# Designing a minibinder for a Cupin 2 conserved barrel domain-containing protein from Acidobacteriaceae bacterium

Target sequence: MRTLFPAFGFLLCASLACAQGGGVVVYSTADLAKMSHELSQKGTPFASKDLERYKDHYTMLAHREATGSSEVHEHEADIFVITSGGGVLVSGGKVIHPETQKPGEIRGTGIEGGEKRTVASGDIVHIAAGVPHQLLIEKGKPVTYFVVKVTGQ

Starting binder: QEEFEELTRMYRVLMRAARQFYRERLRRGGRGDDEDERQREGYMEELFVQKMMVREELAENPGNAEARRQLQELERMYDEMKAL

Structure prediction before any mutation:
């Protein structure tokens, strides 16, 4: 039985049913590959796409063509899932030439000291709030990774 | 040399996009929603990384006047984006 959508502007019966999807989102490997390709086409050293935002965390897909800044997130933990490529994760230590971008967010040019670990596709990385980190990228070997940022830390 | 040509191509793409975003944000009186704010932060990260790469070029080739010019423009755009 078809129900006519009366004069209300069609944001649509289907939207209501979709909103009740139980909070489940799936990104297939094909979805991730397509998004990674789109990010790589921007031609910039770093690109990202916001995915989902929730009360206490949000998700994004990140793509790097070159080593990025060192980072400290004072009130967010990071979980990375490497979906393609890899690099060397530097963690801990002391941020070199730190700049505050906004309250709780520091960027720098490198890390002095710290621990280095090779990461590759399929690896999962957890970085607690306040821990300095930097992902070192070898020229010509880009990385794509799924990120969960856990807020309120 | 080929590395600097690639760096310059990345610079041009980034600066065109960042300048367009900045001009559009100013047309709105500097206001933006949460998505617009995240986009601003994304540009700030891209600008920061590009500055790092150009600084490395200058460290290895201090006489590269074009790299010095690019760094000045990147610093200006970064500061303007931060002030939003």
């Amino acid at each position: 039985m078809r129900t006519l959508f009366p004069a209300f502007g069609f944001l649509l019966c289907a939207s209501l049913a979709c909103a009740q999807g139980g909070g489940v989102v799936v990104y297939s490997t094909a979805d991730l590959a397509k998004m990674s390709h789109e990010l790589s086409q921007k031609g910039t050293p770093f690109a990202s796409k916001d995915l989902e935002r929730y009360k206490d965390h949000y998700t994004m897909l990140a793509h790097r063509e070159a080593t990025g800044s060192s980072e400290v997130h004072e009130h967010e933990a990071d979980i990375f899932v490497i979906t393609s490529g890899g690099g060397v994760l530097v963690s801990g230590g002391k941020v070199i030439h730190p700049e505050t971008q906004k309250p709780g967010e520091i960027r720098g040019t490198g890390i002095e000291g710290g621990e280095k670990r090779t990461v590759a596709s399929g690896d999962i990385v957890h970085i607690a709030a306040g821990v300095p980190h930097q992902l070192l990228i070898e020229k010509g070997k880009p990385v794509t990774y799924f990120v969960v940022k856990v807020t309120g830390q | 040399q080929e590395e600097f040509e690639e760096l310059t191509r990345m610079y041009r793409v980034l600066m065109r996009a960042a300048r367009q975003f900045y001009r559009e944000r100013l047309r709105r009186g500097g206001r933006g929603d949460d998505e617009d704010e995240r986009q601003r932060e994304g540009y700030m990260e891209e600008l920061f990384v590009q500055k790092m790469m150009v600084r490395e070029e200058l460290a290895e080739n201090p006489g590269n006047a074009e790299a010095r010019r690019q760094l000045q423009e990147l610093e200006r755009m970064y500061d303007e984006m931060k002030a939003l």

Every structure and binding effect described here is predicted by computer rather than measured.

## 1. R38G

When R38G is introduced into the starting binder, predicted binding is essentially unchanged. Binder Arg38, on helix 2, forms a salt bridge with target Asp50 but also sits near the positive target Arg53. Glycine gives up both the attraction and the repulsion, which may roughly cancel. The starting design remains the incumbent.

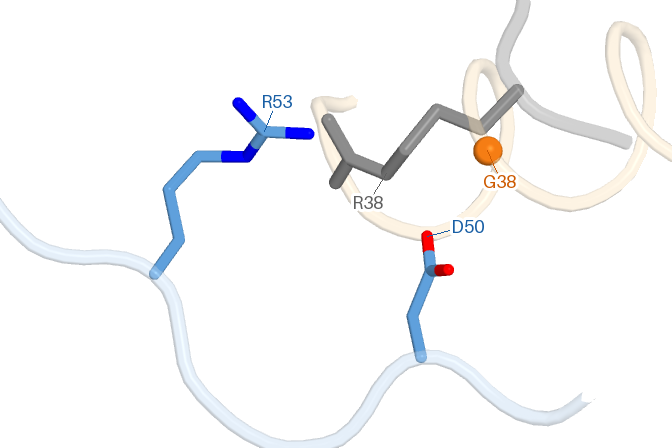
R38G beside target Asp50 and Arg53, with the old side chain gray, the new one orange and target residues blue. Dashes in these pictures mark polar contacts in a single prediction; some don't hold up in repeat predictions, and the text doesn't count them.

## 2. E3W, V49Q, K82T

E3W, V49Q and K82T together have a plain consequence for modelled complex formation: a loss. In the incumbent, binder Glu3 pairs with target Lys139, binder Val49 rests against target Pro45 and Gly68, and binder Lys82 only grazes the target. Losing a salt bridge or making a nonpolar contact polar could each hurt, but the variant cannot be placed reliably, and it is dropped.

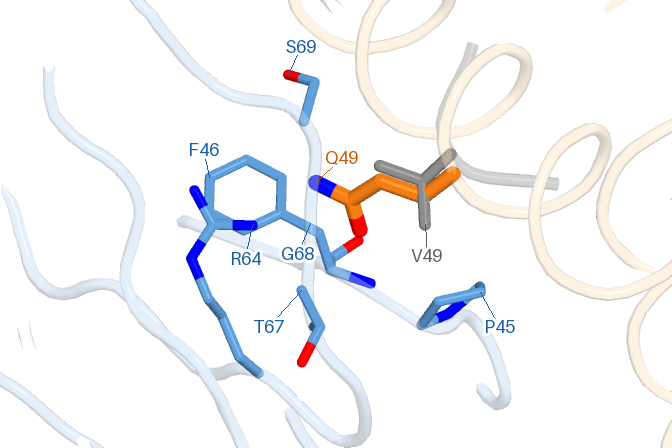
V49Q near target Pro45, Phe46 and Gly68.

## 3. R38L, M44F, F48L

Honestly, the R38L, M44F, F48L variant looks like a wash in the prediction. Binder Leu38 touches target Asp50 without a salt bridge, and binder Phe44 stays as peripheral as the methionine. Binder Leu48 keeps the phenylalanine's contact with target Arg107 but misses Ser69 and Gly108. Gains elsewhere, including a bridge from binder Glu46 to target Lys42, may offset the losses. The incumbent stays.

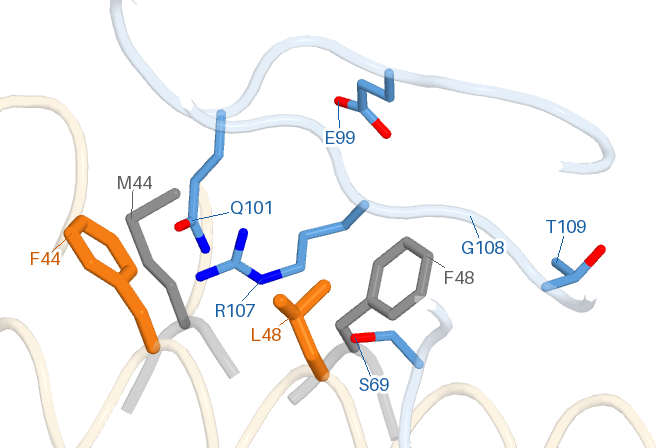
F48L and M44F near target Ser69, Gln101 and Arg107.

## 4. E45K, E46H, M52E

With E45K, E46H and M52E in the incumbent, predicted binding is greatly weakened, and no dependable complex emerges. Binder Glu45 bridges to target Arg64 and Arg107, so a lysine there would face its own charge. Binder Met52 covers target Gly68, Ser69 and Thr109, an uncharged patch that may suit glutamate poorly, while binder Glu46 is marginal. I suspect the charge reversal, though nothing isolates it. None of these changes is kept.

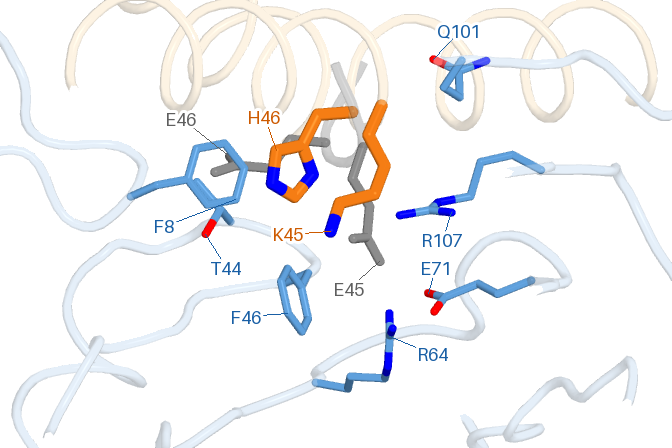
E45K and E46H near target Phe46, Arg64 and Arg107.

## 5. V13E, R38K, M53K

For V13E, R38K and M53K, the computed result is a loss, with no trustworthy binding geometry. R38K preserves the charge at a position that tolerated glycine, so suspicion falls on the others. Both replace nonpolar side chains with charged ones: binder Val13 skims target Lys42 and Thr44, and binder Met53 lies against target Pro45 and Ala66. The incumbent stands.

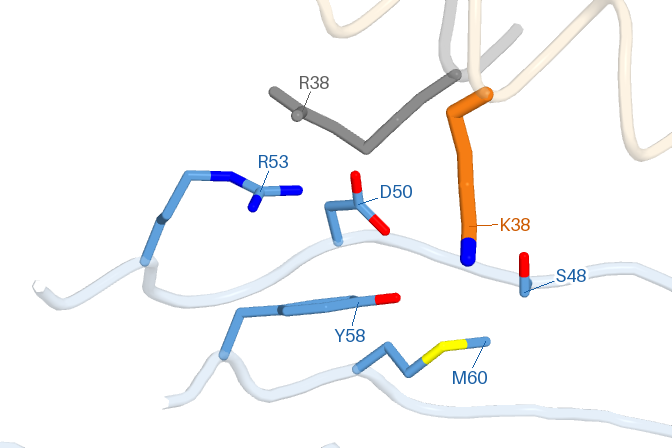
R38K near target Asp50 and Arg53.

## 6. M10F

The M10F variant looks like an improvement in predicted binding. Binder Met10, on helix 1, reaches only target Pro45, whereas phenylalanine spreads across the target's Gly43, Thr44 and Pro45 loop. A flat ring can lie along exposed backbone and proline, which plausibly helps in this setting. This becomes the incumbent.

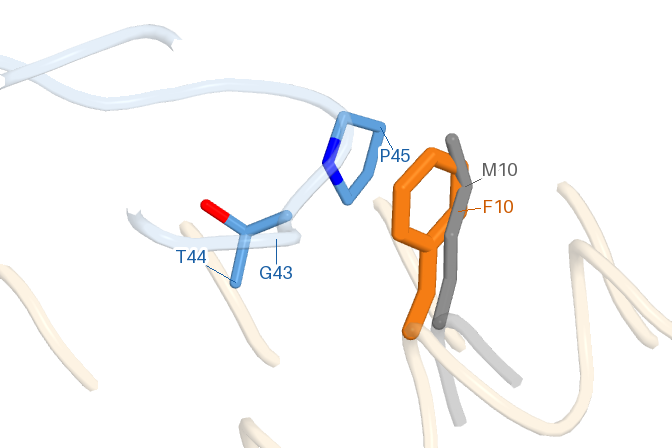
M10F beside target Gly43, Thr44 and Pro45.

## 7. F48Y

Adding F48Y weakens predicted binding. In the incumbent, binder Phe48 contacts target Ser69, Glu99, Arg107 and Gly108, and tyrosine retains all but Glu99. Its hydroxyl makes no hydrogen bond to the target, so it may be shedding water without compensation, although the contacts say little more. Phenylalanine stays.

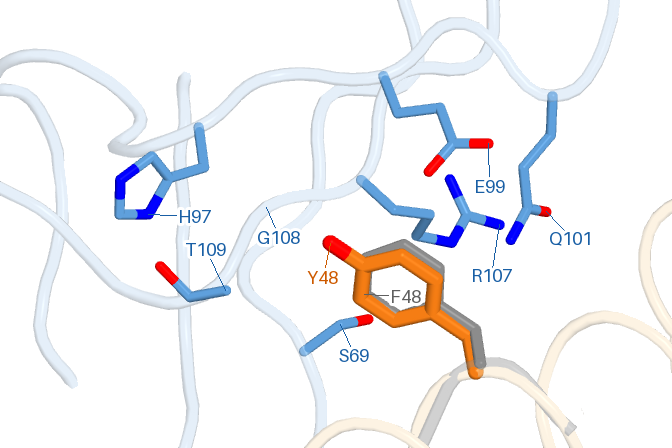
F48Y among target Ser69, Glu99, Arg107 and Gly108.

## 8. Q39E, F48R, V49I

Q39E, F48R and V49I shift modelled complex formation toward a gain. Binder Arg48 hydrogen bonds to target Ser69 and Gln101, its long, flexible side chain finding polar partners despite lying against the like-charged target Arg107. Binder Ile49 keeps valine's contacts with target Pro45 and Gly68 and adds Phe46. Binder position 39 stays off the interface.

On helix 3, binder Tyr78 now hydrogen bonds to target Glu99, and binder Lys82 forms a salt bridge with it. The credit cannot be divided, and all three changes enter the incumbent.

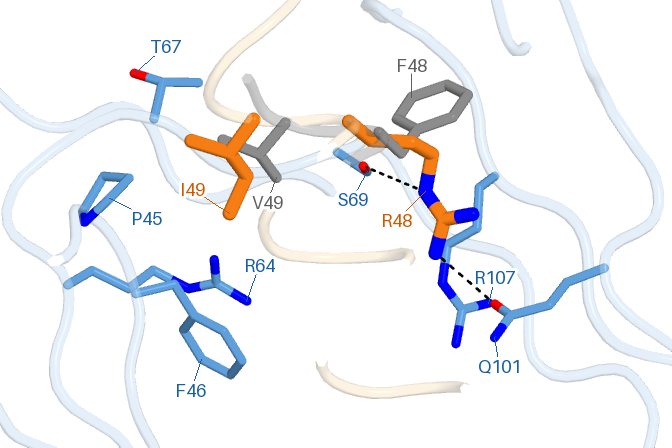
F48R and V49I near target Pro45, Phe46, Ser69, Gln101 and Arg107.

## 9. F10K, L14F, E24D

The F10K, L14F, E24D variant looks like a long step backward in the prediction, and its position on the target is uncertain. Lysine puts a charge where binder Phe10 covered the target's Gly43 to Pro45 loop. Binder Leu14 only brushes target Thr44, and a ring there might crowd the loop, while binder Glu24 has no lasting contact. Either of the first two changes could be responsible. The incumbent is retained.

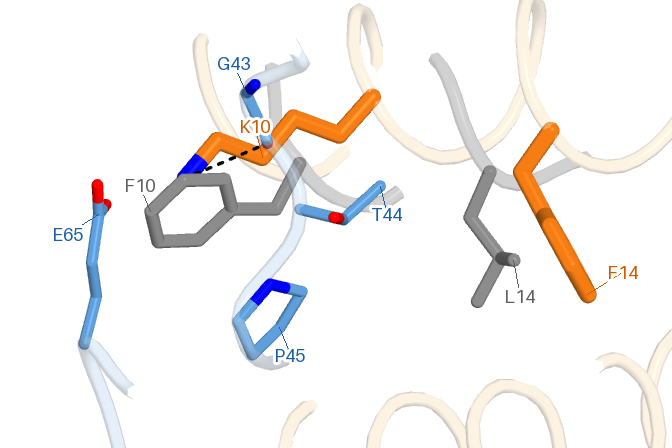
F10K and L14F near target Gly43, Thr44, Pro45 and Glu65.

## 10. E46N

When E46N is introduced, predicted binding is greatly improved. Binder Glu46 hardly engages target Thr44 and Phe46. The shorter, neutral asparagine settles against target Pro45 and Phe46 and hydrogen bonds to the Phe46 backbone. An amide can both donate and accept hydrogen bonds and costs less to bury than a carboxylate, which probably suits this exposed strand.

The neighbors adjust too: binder Phe10 reaches target Glu65, binder Leu14 meets target Thr44, and binder Glu45 bridges to target Arg64 instead of Arg107. This is the new incumbent.

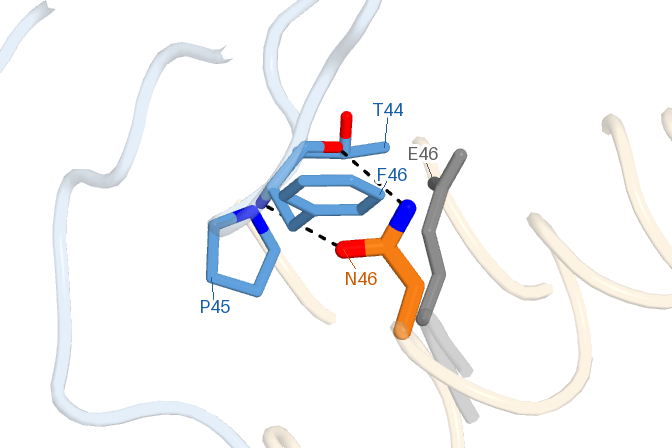
E46N beside target Thr44, Pro45 and Phe46.

## 11. F10L, L14P, E45D

The computed consequence of F10L, L14P and E45D is a large loss. The binder sits differently, with its Leu10 leaving the target's Pro45 loop and its Pro14 losing target Thr44. Proline may well distort helix 1. Binder Asp45 still hydrogen bonds to target Ser69 but lacks glutamate's contacts with target Phe46 and Arg64, perhaps for want of reach. With the whole complex shifted, the causes are entangled, and the variant is discarded.

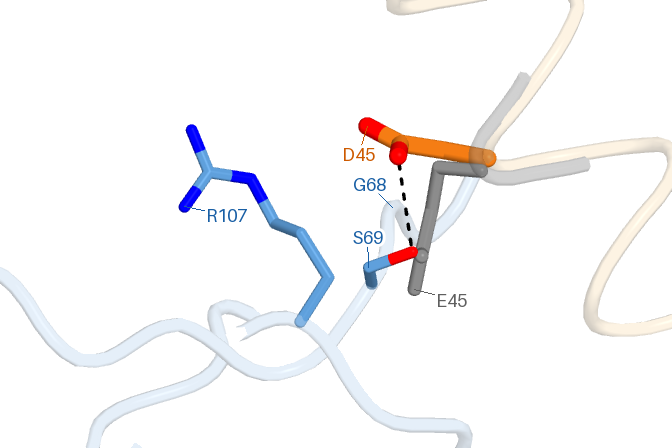
E45D near target Gly68, Ser69 and Arg107, with the old binder superimposed on the new pose.

## 12. E35A, G42E, Q50L

The E35A, G42E, Q50L variant looks like an improvement in the model. Binder Gly42 had no stable contact. Glutamate there bridges to target Lys42, lies along target Phe46 and Ala47, and hydrogen bonds to the backbone and side chain of target Ser48. Binder Leu50 leans on target Pro45, which glutamine scarcely reached, though binder Met53 withdraws from that proline and Ala66. Binder position 35 remains clear of the target.

Binder Glu42 is the likeliest contributor, but it is not tested alone. All three changes carry forward.

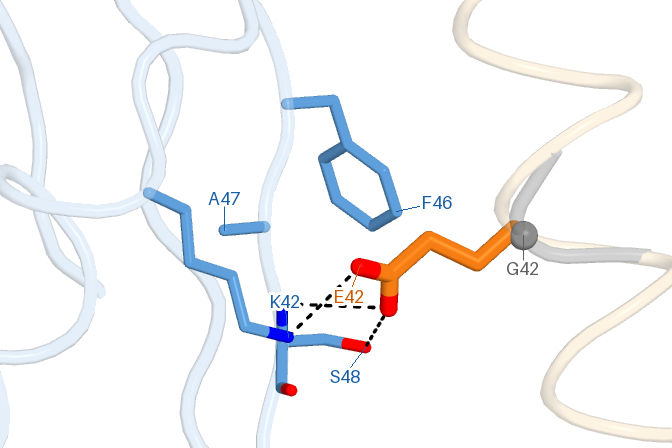
G42E beside target Lys42, Phe46, Ala47 and Ser48.

## 13. F10M

Putting F10M into the incumbent leaves predicted binding about the same. Binder Met10 holds target Pro45 but gives up Gly43 and Thr44, and binder Glu6 no longer sits near the like-charged target Glu65. The ring's earlier advantage thus seems to depend on context, perhaps mattering less now that helix 2 makes a fuller interface. The incumbent keeps Phe10.

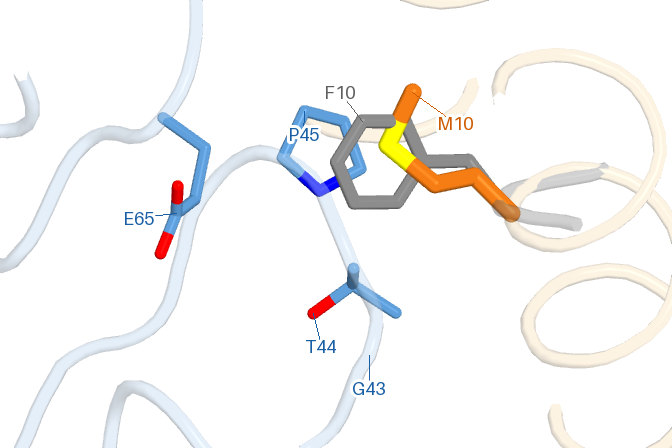
F10M near target Gly43, Thr44, Pro45 and Glu65.

## 14. F10M, N46T, R48F

Combining F10M with N46T and R48F gives a large loss in modelled complex formation. F10M alone was neutral, which points toward the other two changes. Binder Thr46 keeps the backbone hydrogen bond to target Phe46, but its packing moves from that residue toward target Thr44, so the bond alone does not appear sufficient. Binder Phe48 contacts target Ser69, Gly108 and Thr109 but cannot replace arginine's hydrogen bonds to target Ser69 and Gln101. The incumbent stays.

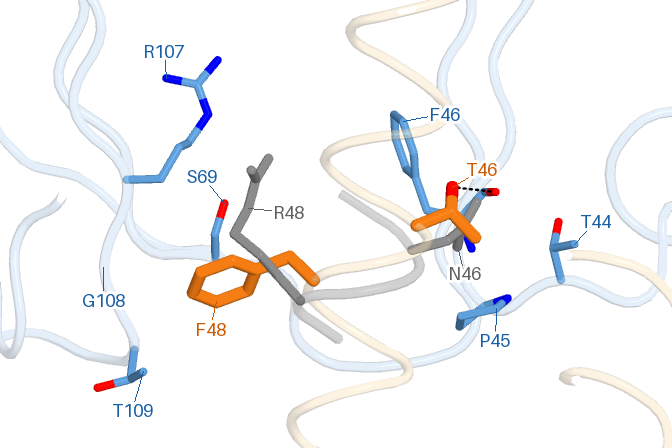
R48F and N46T near target Thr44, Pro45, Phe46, Ser69 and Gly108.

## 15. E42L, I49M, M53R

Honestly, E42L with I49M and M53R looks like a major setback in predicted binding. Binder Leu42 still touches target Phe46 but loses the bridge to target Lys42 and the hydrogen bonds to Ser48. Binder Met49 actually widens isoleucine's footprint to target Phe46 and Ala66, and binder position 53 remains marginal. Binder Glu3 also loses its bridge to target Lys139. The missing polar network at binder position 42 is my best guess at the cause. The variant is set aside.

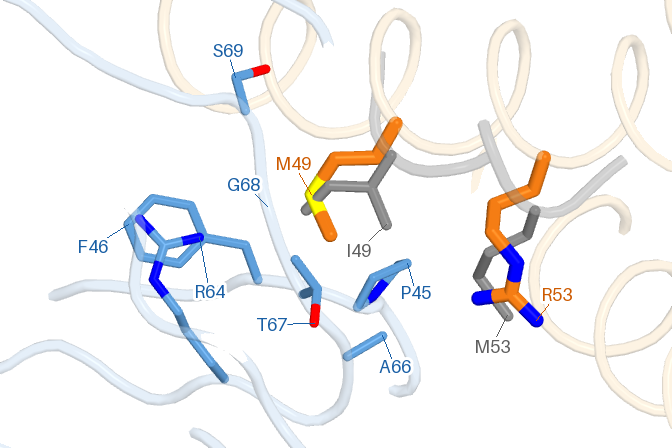
I49M and M53R near target Pro45, Phe46, Ala66 and Gly68.

## 16. E45L, I49T, M53I

When E45L, I49T and M53I are introduced, predicted binding is weakened. Binder Leu45 contacts target Phe46 and Arg107 but forfeits the bridge to Arg64 and the hydrogen bonds to Ser69. Binder Thr49 meets the same target Pro45 and Gly68 as isoleucine, with a more polar surface, and binder Ile53 stays peripheral. A new bridge from binder Arg48 to target Glu99 apparently fails to compensate, and the incumbent holds.

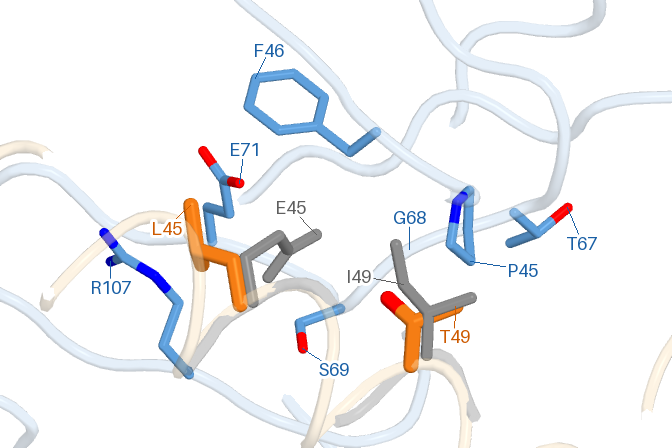
I49T and E45L near target Pro45, Phe46, Ser69 and Arg107.

## The resulting design

The best design is variant 12, carrying M10F, E35A, Q39E, G42E, E46N, F48R, V49I and Q50L. Its interface is modelled with confidence, and it is predicted to bind far better than the starting design.

Final binder: QEEFEELTRFYRVLMRAARQFYRERLRRGGRGDDADEREREEYMENLRILKMMVREELAENPGNAEARRQLQELERMYDEMKAL

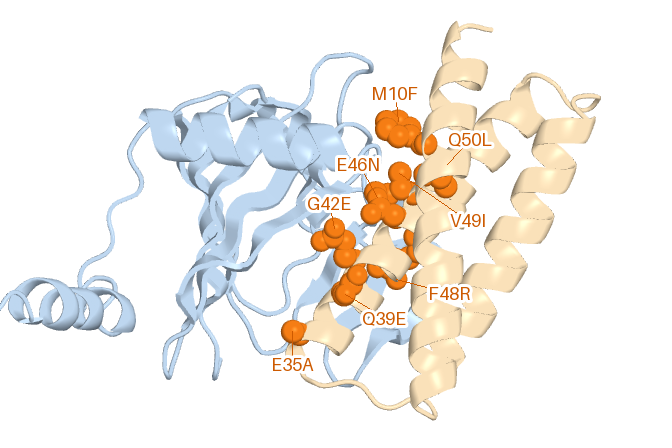
The whole final complex, with the target pale blue, the binder pale orange and side chains that differ from the start as orange spheres.

## What this target wants from a binder

The predictions favor an interface carried by binder helix 2. The clearest preference is for asparagine over glutamate at binder position 46, against the backbone of target Phe46. Evidence from combined changes supports glutamates at binder positions 42 and 45, serving target Lys42 and Ser48, and Arg64 and Ser69, respectively. It also supports arginine at binder position 48, donating hydrogen bonds to target Ser69 and Gln101.

Around target Pro45 and Gly68, the models favor nonpolar cover from binder Ile49, Leu50 and Met52, with phenylalanine or methionine at position 10. At the edges, binder Glu3 and Glu41 pair with target Lys139 and Lys102, and binder Tyr78 and Lys82 engage target Glu99. Binder position 38 appears permissive.

The predictions argue against tyrosine at binder position 48. Less certainly, since these changes came in groups, they discourage removing or shortening the key glutamates, reversing the charge at position 45, placing charged or polar groups in the nonpolar cover, and putting proline in helix 1.